Antibody Fv design against a 4Fe-4S domain-containing protein

The binder covered a surface of a 4Fe-4S domain-containing protein formed by a long helix rich in charged residues, a neighbouring loop and a short, partly hydrophobic helical segment. All structures and effects on binding were computed, not measured.

Target sequence: MILNPESEVLEELAKSILLAARTAPKAKGVDDIVTALVEKQDIETLASTMERLADEKGPGFAFLKRDAANLRNAGAVILIGVKTSGAAGLDCGACGFKTCAEMLDRQKVEVEFRGPNCMLKHVDLGIAIGAAAAKAKDFCIDNRVMYSIGAAARVSFMQDAHVVFGIPLSVTGKNIFFDRK

Starting design: VH: DVQLQESGPSLVKPSQTLSLTCSVTGDIVIVSSVSWIRKFPGNRLEYMGYVGYSGNTKYNPSLKSRISITRDTSKNQYYLDLNSVTTEDTATYYCANRYLDYWGQGTLVTVSA VL: DIVLTQSPATLSVTPGNSVSLSCRASQSIVSLLHWYQQKSHESPRLLIKYTYIRASGIPSRFRGRGRGTRFRLSINSVETEDFGMYFCQQVKKLPSTFGGGTKLEIK

Computed backbone of the complex, before any changes:
């Protein structure tokens, strides 16, 4: 007899959640989505990186420390990001440039994330994140989409990605990521 | 492809201000913050401080009264000023990006009377 | 300040053999430690970040490990281009500090 077994499958379900991100629709069928499952040995490195970023970025970024605590308490953590192979070629102006060529020629800026990027790549990322979050809900897995985990992961483990978000996962009797009391 | 290049005088007299410029160039400029590091004779490295993307600075406390790191983002240039130098400030000075994966060539600054 | 102690100061090796370089921190830095290589007349080159993540373009023969206060850089099957100085750096607390270095030289 195995008592309370549901936590034993969380990492496998996390991989199944990432399938939803992988198969989410992408503009023109170009798949620039990257995914990762955070291994237990990497949790403290990631959390410590979040705390260092809080100190480096200064006032107004204390939430990175709160989110580092949530990361340490998570049962599993997934990462979803986008690397860009270019622009859609639509010259649509949504990235803030009149043409895609103008955006691609622009000197790149890197802080935690790298830009500018084609707006449709950010939409692809949002759809992939939404699909993953919805699948986590279908599995009854508590979760929260976090910029903060993504920022720390991007500067350490996922430097090839331009933008990254993290989703901590929990299967306890209380949703700890929205705990107000 | 990112390049950082230090420039400034190679000789400074004691009690003067050492002033160096870091120019960042390349087809893709990765700029989140610029750090200044110096290497003394005998291979000792010292982290001097940085200026961040928002203009915030942090300095090594051992240098805090003498150091200033500033920037001009329109020129992609970063500046180091070290006041009241002594012969103990003789070193090779480097600028580097936030992640220290791009370093300048270094510039030797000698402080002597 | 967090003091990093590197040992040995000099390590002689025949190309093709493997080596391990040590870096010890005066207090826990979790895994916020980087490794650099510096050859004569060159600037430092980042090899390993956050203890075990290879920087872009770094060959797989370079591997890092450790946690807390004890860290090692391994070079499997040393090649002639690997000779030079190696430094560790902690990035947990300001001021960031460097180790004194290990010179890797041909035996």
């Amino acid at each position: 007899m195995i008592l309370n077994p549901e936590s034993e499958v969380l990492e496998e379900l996390a991989k199944s959640i990432l399938l939803a991100a992988r198969t989410a629709p992408k503009a023109k069928g170009v798949d620039d989505i990257v995914t990762a499952l955070v291994e237990k040995q990497d949790i403290e490195t990631l959390a410590s990186t979040m705390e260092r970023l809080a100190d480096e970025k200064g006032p107004g970024f204390a939430f990175l420390k709160r989110d580092a605590a949530n990361l340490r308490n998570a049962g599993a953590v997934i990462l979803i990001g986008v690397k860009t192979s270019g622009a859609a070629g639509l010259d649509c102006g949504a990235c803030g440039f009149k043409t895609c060529a103008e955006m691609l020629d622009r000197q790149k800026v890197e802080v935690e994330f790298r830009g500018p990027n084609c707006m449709l790549k950010h939409v692809d990322l949002g759809i992939a994140i939404g699909a993953a979050a919805a699948k986590a809900k279908d599995f009854c897995i508590d979760n929260r989409v976090m910029y903060s985990i993504g920022a720390a992961a991007r500067v350490s483990f996922m430097q090839d990605a331009h933008v990254v978000f993290g989703i901590p996962l929990s299967v306890t009797g209380k949703n700890i990521f929205f705990d107000r009391k | 492809d990112v390049q950082l290049q230090e420039s400034g005088p190679s000789l400074v007299k004691p009690s003067q201000t050492l002033s160096l410029t870091c120019s960042v160039t390349g087809d893709i400029v990765i700029v989140s913050s610029v750090s200044w590091i110096r290497k003394f004779p005998g291979n000792r490295l010292e982290y001097m401080g940085y200026v961040g993307y928002s203009g915030n600075t942090k300095y090594n406390p051992s240098l805090k009264s003498r150091i200033s790191i500033t920037r001009d983002t329109s020129k992609n240039q970063y500046y180091l000023d070290l006041n009241s130098v002594t012969t103990e400030d003789t070193a090779t000075y480097y600028c580097a990006n936030r992640y220290l994966d791009y370093w300048g060539q270094g510039t030797l600054v000698t402080v002597s009377a | 300040d967090i003091v990093l102690t590197q040992s040995p100061a000099t390590l002689s090796v025949t190309p093709g053999n493997s080596v391990s370089l040590s870096c010890r921190a005066s207090q826990s830095i979790v895994s916020l430690l980087h490794w650099y290589q510096q050859k004569s007349h060159e600037s430092p080159r980042l090899l390993i970040k956050y203890t075990y993540i290879r920087a872009s373009g770094i060959p797989s023969r370079f591997r890092g490990r450790g946690r807390g206060t004890r860290f090692r850089l391994s070079i499997n099957s040393v090649e002639t281009e690997d000779f030079g100085m190696y430094f560790c750096q902690q990035v947990k607390k300001l001021p960031s500090t460097f180790g004194g270095g290990t010179k890797l030289e041909i035996k």

Numbering is sequential along each chain. Binder residues are marked VH or VL, and unmarked residues belong to the target.

Round 1 changed VH valine 29 to isoleucine, VL serine 31 to glycine and VL tyrosine 52 to histidine. The valine had rested against Gln107, the serine had grazed Thr45, and the tyrosine had contacted Asp42 and Phe157. A predicted gain made this variant the parent sequence, the basis for further changes. The isoleucine added Val109 packing and backbone hydrogen bonds to Lys108 and Glu110, while the histidine held only Asp42. Closer backbone pairing with the target loop may explain the gain.

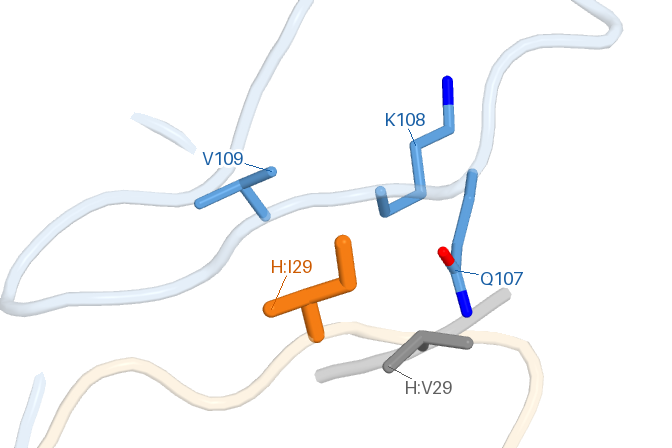
VH valine 29 to isoleucine beside Gln107, Lys108 and Val109, with the old side chain gray, the new one orange and target residues blue. Dashes in these pictures mark polar contacts in a single prediction; only those that persist from model to model count as bonds in the text.

Round 2 took VH asparagine 56 to tryptophan and VL tyrosine 50 to leucine. The asparagine had hydrogen-bonded to the backbone of Asp55 and Glu56, and the tyrosine to Thr49. The pair was predicted to be neutral and was not kept. Tryptophan lay against Gly58 and Pro59 and leucine reached Phe157, perhaps offsetting lost bonds to Glu56 and Thr49.

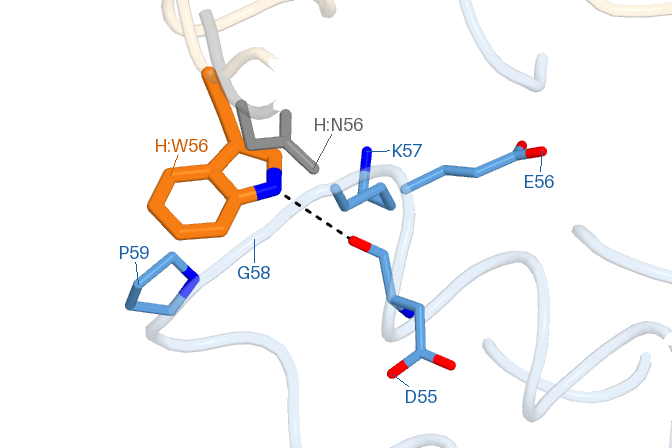
VH asparagine 56 to tryptophan beside Asp55 through Pro59.

Round 3 combined VH isoleucine 29 to phenylalanine, VH arginine 98 to asparagine and VL lysine 49 to serine. The isoleucine had gripped the target loop, the arginine had formed salt bridges with Glu56 and Glu112, and the lysine had bonded to Ser156 and Gln159. The variant ranked far lower and could not be placed reliably. Removing a positive charge near two glutamates was one plausible cause.

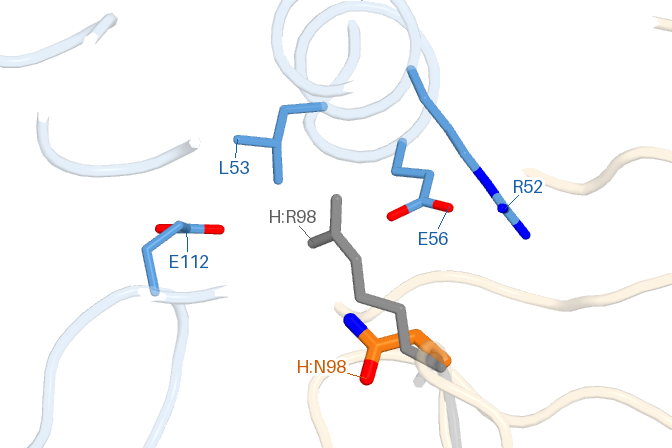
VH arginine 98 to asparagine, overlaid on the parent's pose near Glu56 and Glu112.

In round 4, the changes were VH serine 33 to isoleucine, VH arginine 98 to glutamine, VL leucine 32 to isoleucine and VL tyrosine 50 to aspartate. Both VH residues had adjoined Glu56, and both VL residues had leaned on Thr45. A large predicted loss followed. The binding geometry was uncertain, but neutral glutamine could not have preserved the salt bridges.

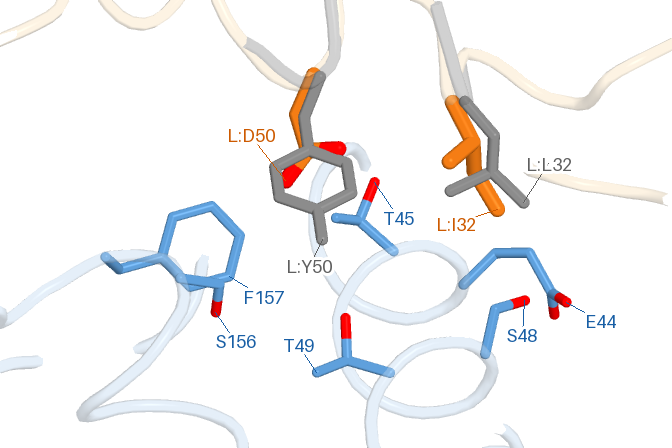
VL tyrosine 50 to aspartate and VL leucine 32 to isoleucine, overlaid on the parent's pose near Thr45, Ser48 and Ser156.

Round 5 changed VH isoleucine 28 to valine, VH arginine 98 to histidine, VH tyrosine 99 to isoleucine and VL leucine 32 to phenylalanine. Their respective partners had included Lys108, Glu56, Val155 and Ser48. This design underperformed badly in silico, with no dependable placement. Histidine, mostly uncharged, probably replaced arginine poorly, although the other changes could have contributed.

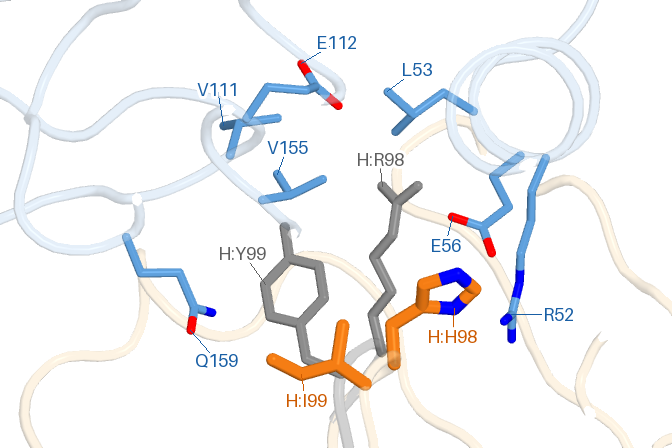
VH arginine 98 to histidine and VH tyrosine 99 to isoleucine, overlaid on the parent's pose near Glu56, Glu112 and Val155.

Round 6 paired VH serine 54 to asparagine with VL valine 91 to threonine. The serine had bonded to the Lys57 backbone, and the valine had brushed Arg52. The pair was predicted to be beneficial and entered the parent sequence. Asparagine kept the Lys57 bond, the threonine backbone bonded to Arg52, and VL Lys92 and VL Leu94 met Ser48 and Arg52, respectively. This suggested better seating of CDR-L3 on the helix.

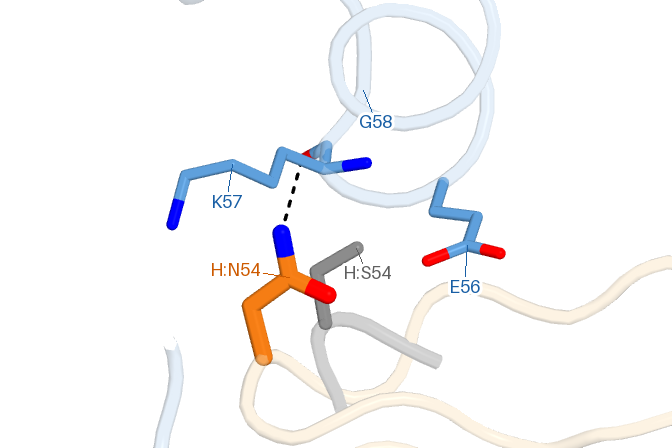
VH serine 54 to asparagine beside Glu56, Lys57 and Gly58.

Round 7 changed VH isoleucine 28 to serine and VL leucine 32 to asparagine. The isoleucine had lain against Lys108, and the leucine against Thr45 and Ser48. Binding was predicted to diminish sharply. The serine backbone bonded to Lys108 and the asparagine to Ser48, apparently too little to repay the packing lost there and along CDR-L3.

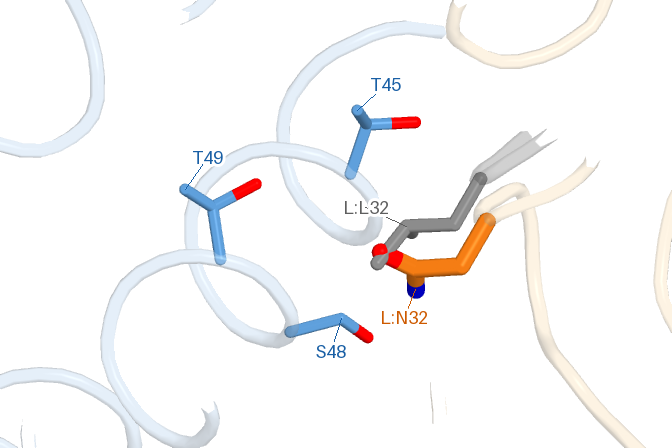
VL leucine 32 to asparagine beside Thr45, Ser48 and Thr49.

Round 8 altered only VH: isoleucine 29 to threonine, isoleucine 30 to tyrosine, serine 32 to aspartate and asparagine 56 to tyrosine. The first had held Gln107 and Lys108, the next two had skimmed Glu110, and the last had bonded to Glu56. The variant ranked lower. The tyrosines found packing at Glu110 and around Gly58, but threonine made only faint contact and VH Ile28 left Lys108, suggesting a looser hold on the loop.

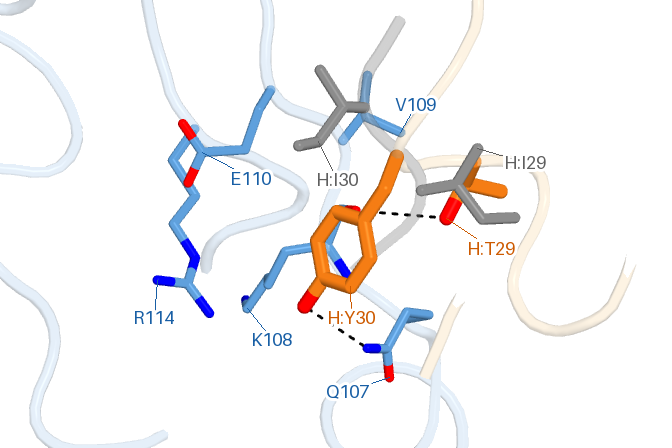
VH isoleucine 29 to threonine and VH isoleucine 30 to tyrosine beside Gln107 through Glu110.

Round 9 took VH isoleucine 28 to serine, next to Lys108, and VL valine 30 to tyrosine, where valine had touched Glu44 and Thr45. The result was predicted to be strongly deleterious. Serine hardly reached the loop, and tyrosine retained only Glu44. Since round 7 shared the serine, lost hydrophobic contact with Lys108 was the likelier cause.

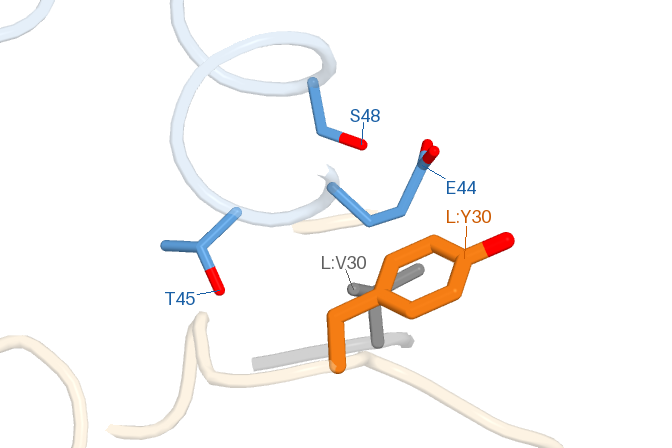
VL valine 30 to tyrosine beside Glu44, Thr45 and Ser48.

Round 10 combined VH isoleucine 28 to lysine, VH tyrosine 50 to asparagine, VL glycine 31 to histidine and VL lysine 49 to serine. These had touched Lys108, Glu56, Thr45 (lightly) and Gln159, respectively. The predicted loss was large, and no trustworthy arrangement emerged. A lysine facing Lys108 may have been repelled, but there were no reliable contacts to judge by.

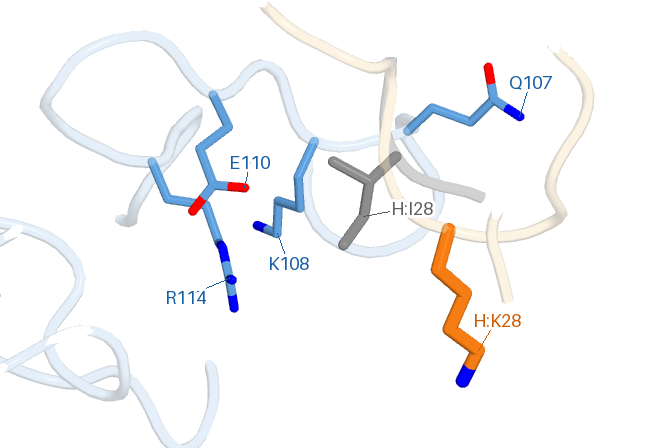
VH isoleucine 28 to lysine beside Gln107, Lys108, Glu110 and Arg114.

Round 11 changed VH aspartate 27 to leucine, VH tyrosine 99 to isoleucine, VH aspartate 101 to tyrosine and VL lysine 92 to tyrosine. The aspartates had made marginal contacts, whereas the tyrosine had engaged Val111 and Val155, and the lysine Ser48. The design ranked far below the parent sequence. Its position was unresolved, leaving the cause unclear, though losing the aromatic ring over Val155 may have mattered.

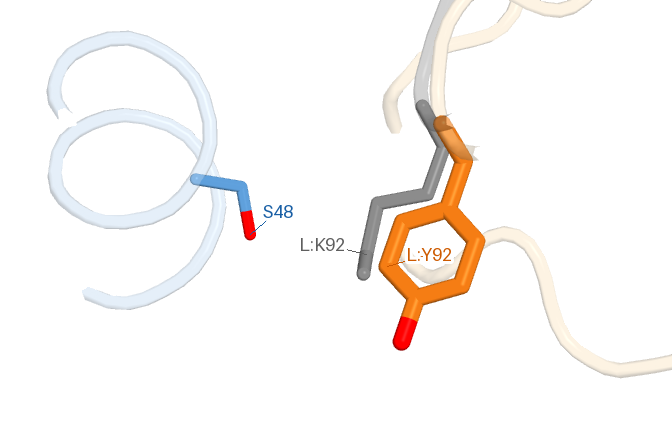
VL lysine 92 to tyrosine, overlaid on the parent's pose near Ser48.

Round 12 paired VL leucine 32 to asparagine with VL histidine 52 to arginine. The leucine had covered Thr45 and Ser48, and the histidine had bonded to Asp42. The variant underperformed in silico. Asparagine bonded to Ser48 and arginine formed a salt bridge with Asp42, but CDR-L3 lost contacts and VH Arg98 sat near the like-charged Arg52, which may have outweighed both.

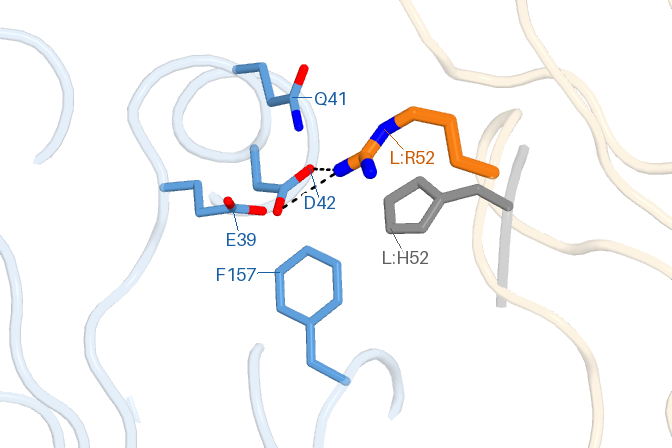
VL histidine 52 to arginine beside Glu39, Gln41, Asp42 and Phe157.

Round 13 brought together VH glycine 52 to serine, VL valine 30 to tyrosine, VL leucine 32 to asparagine and VL histidine 52 to arginine. The glycine had lacked a stable contact, while the VL residues had lined the helix from Asp42 to Ser48. The set was predicted to boost binding and was carried forward. Serine bonded to the Glu56 backbone, tyrosine rested on Glu44, asparagine bonded to Ser48 and Arg52, and arginine bridged Glu39 and Asp42. Each VL change had appeared in a lower-ranked variant, so the serine or the combination may have improved the fit; neither was tested separately.

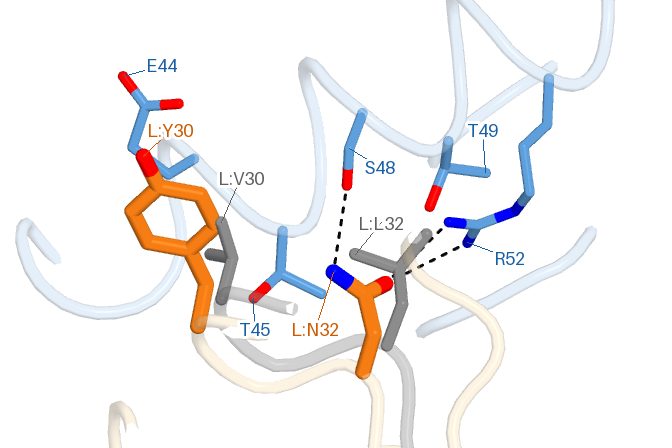
VL leucine 32 to asparagine and VL valine 30 to tyrosine beside Glu44, Ser48 and Arg52.

Round 14 changed VH isoleucine 30 to tyrosine, VH arginine 98 to leucine, VL glycine 31 to serine and VL arginine 52 to lysine. The isoleucine had held Val109 and Glu110, the glycine Thr45, and the arginines Glu56, Glu39 and Asp42. A predicted loss left the parent sequence unchanged. The binder shifted: tyrosine lacked a steady partner, leucine met Arg52, serine moved to Ser156, and lysine approached the like-charged Arg114 and Arg154. Lost salt bridges may have allowed the move.

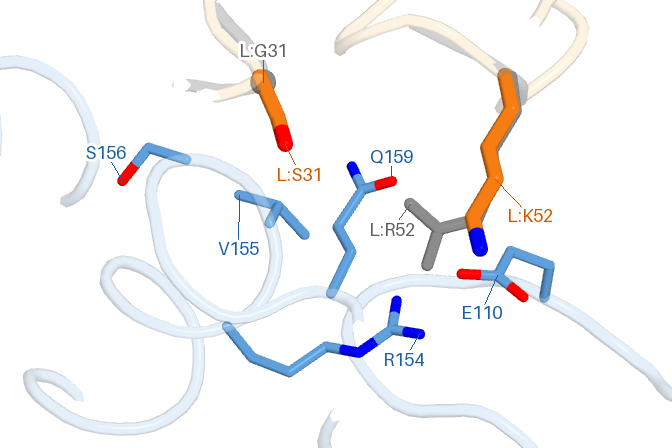
VL arginine 52 to lysine and VL glycine 31 to serine near Arg154, Ser156 and Gln159, with the parent overlaid on the variant's pose.

The round 13 design was the best overall, ranking far higher than the start in silico and carrying the changes from rounds 1, 6 and 13.

Final design: VH: DVQLQESGPSLVKPSQTLSLTCSVTGDIIIVSSVSWIRKFPGNRLEYMGYVSYNGNTKYNPSLKSRISITRDTSKNQYYLDLNSVTTEDTATYYCANRYLDYWGQGTLVTVSA VL: DIVLTQSPATLSVTPGNSVSLSCRASQSIYGNLHWYQQKSHESPRLLIKYTRIRASGIPSRFRGRGRGTRFRLSINSVETEDFGMYFCQQTKKLPSTFGGGTKLEIK

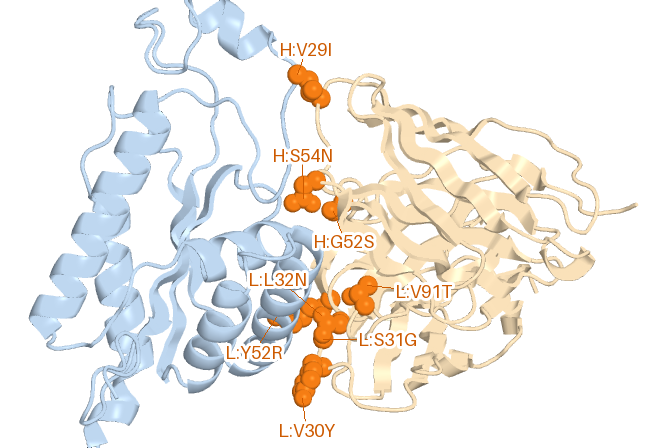
The final complex, with the target pale blue, the binder pale orange and side chains differing from the start as orange spheres.

The predictions favored isoleucines at VH 28 to 30, with backbone pairing along Lys108 to Glu110, plus VH Arg98 against Glu56 and VH Tyr99 over Val155. Along the long helix and its end, they favored a combination of small hydrogen-bonding residues (VH Ser52, VH Asn54 and VL Asn32), VL Thr91 beside Arg52, and VL Arg52 facing Glu39 and Asp42. Because changes always came in groups, these preferences remained inferences. The predictions argued against polar residues at VH 28, removing the charge at VH 98 or the ring at VH 99, and introducing VL Asn32 and VL Arg52 without their accompanying changes.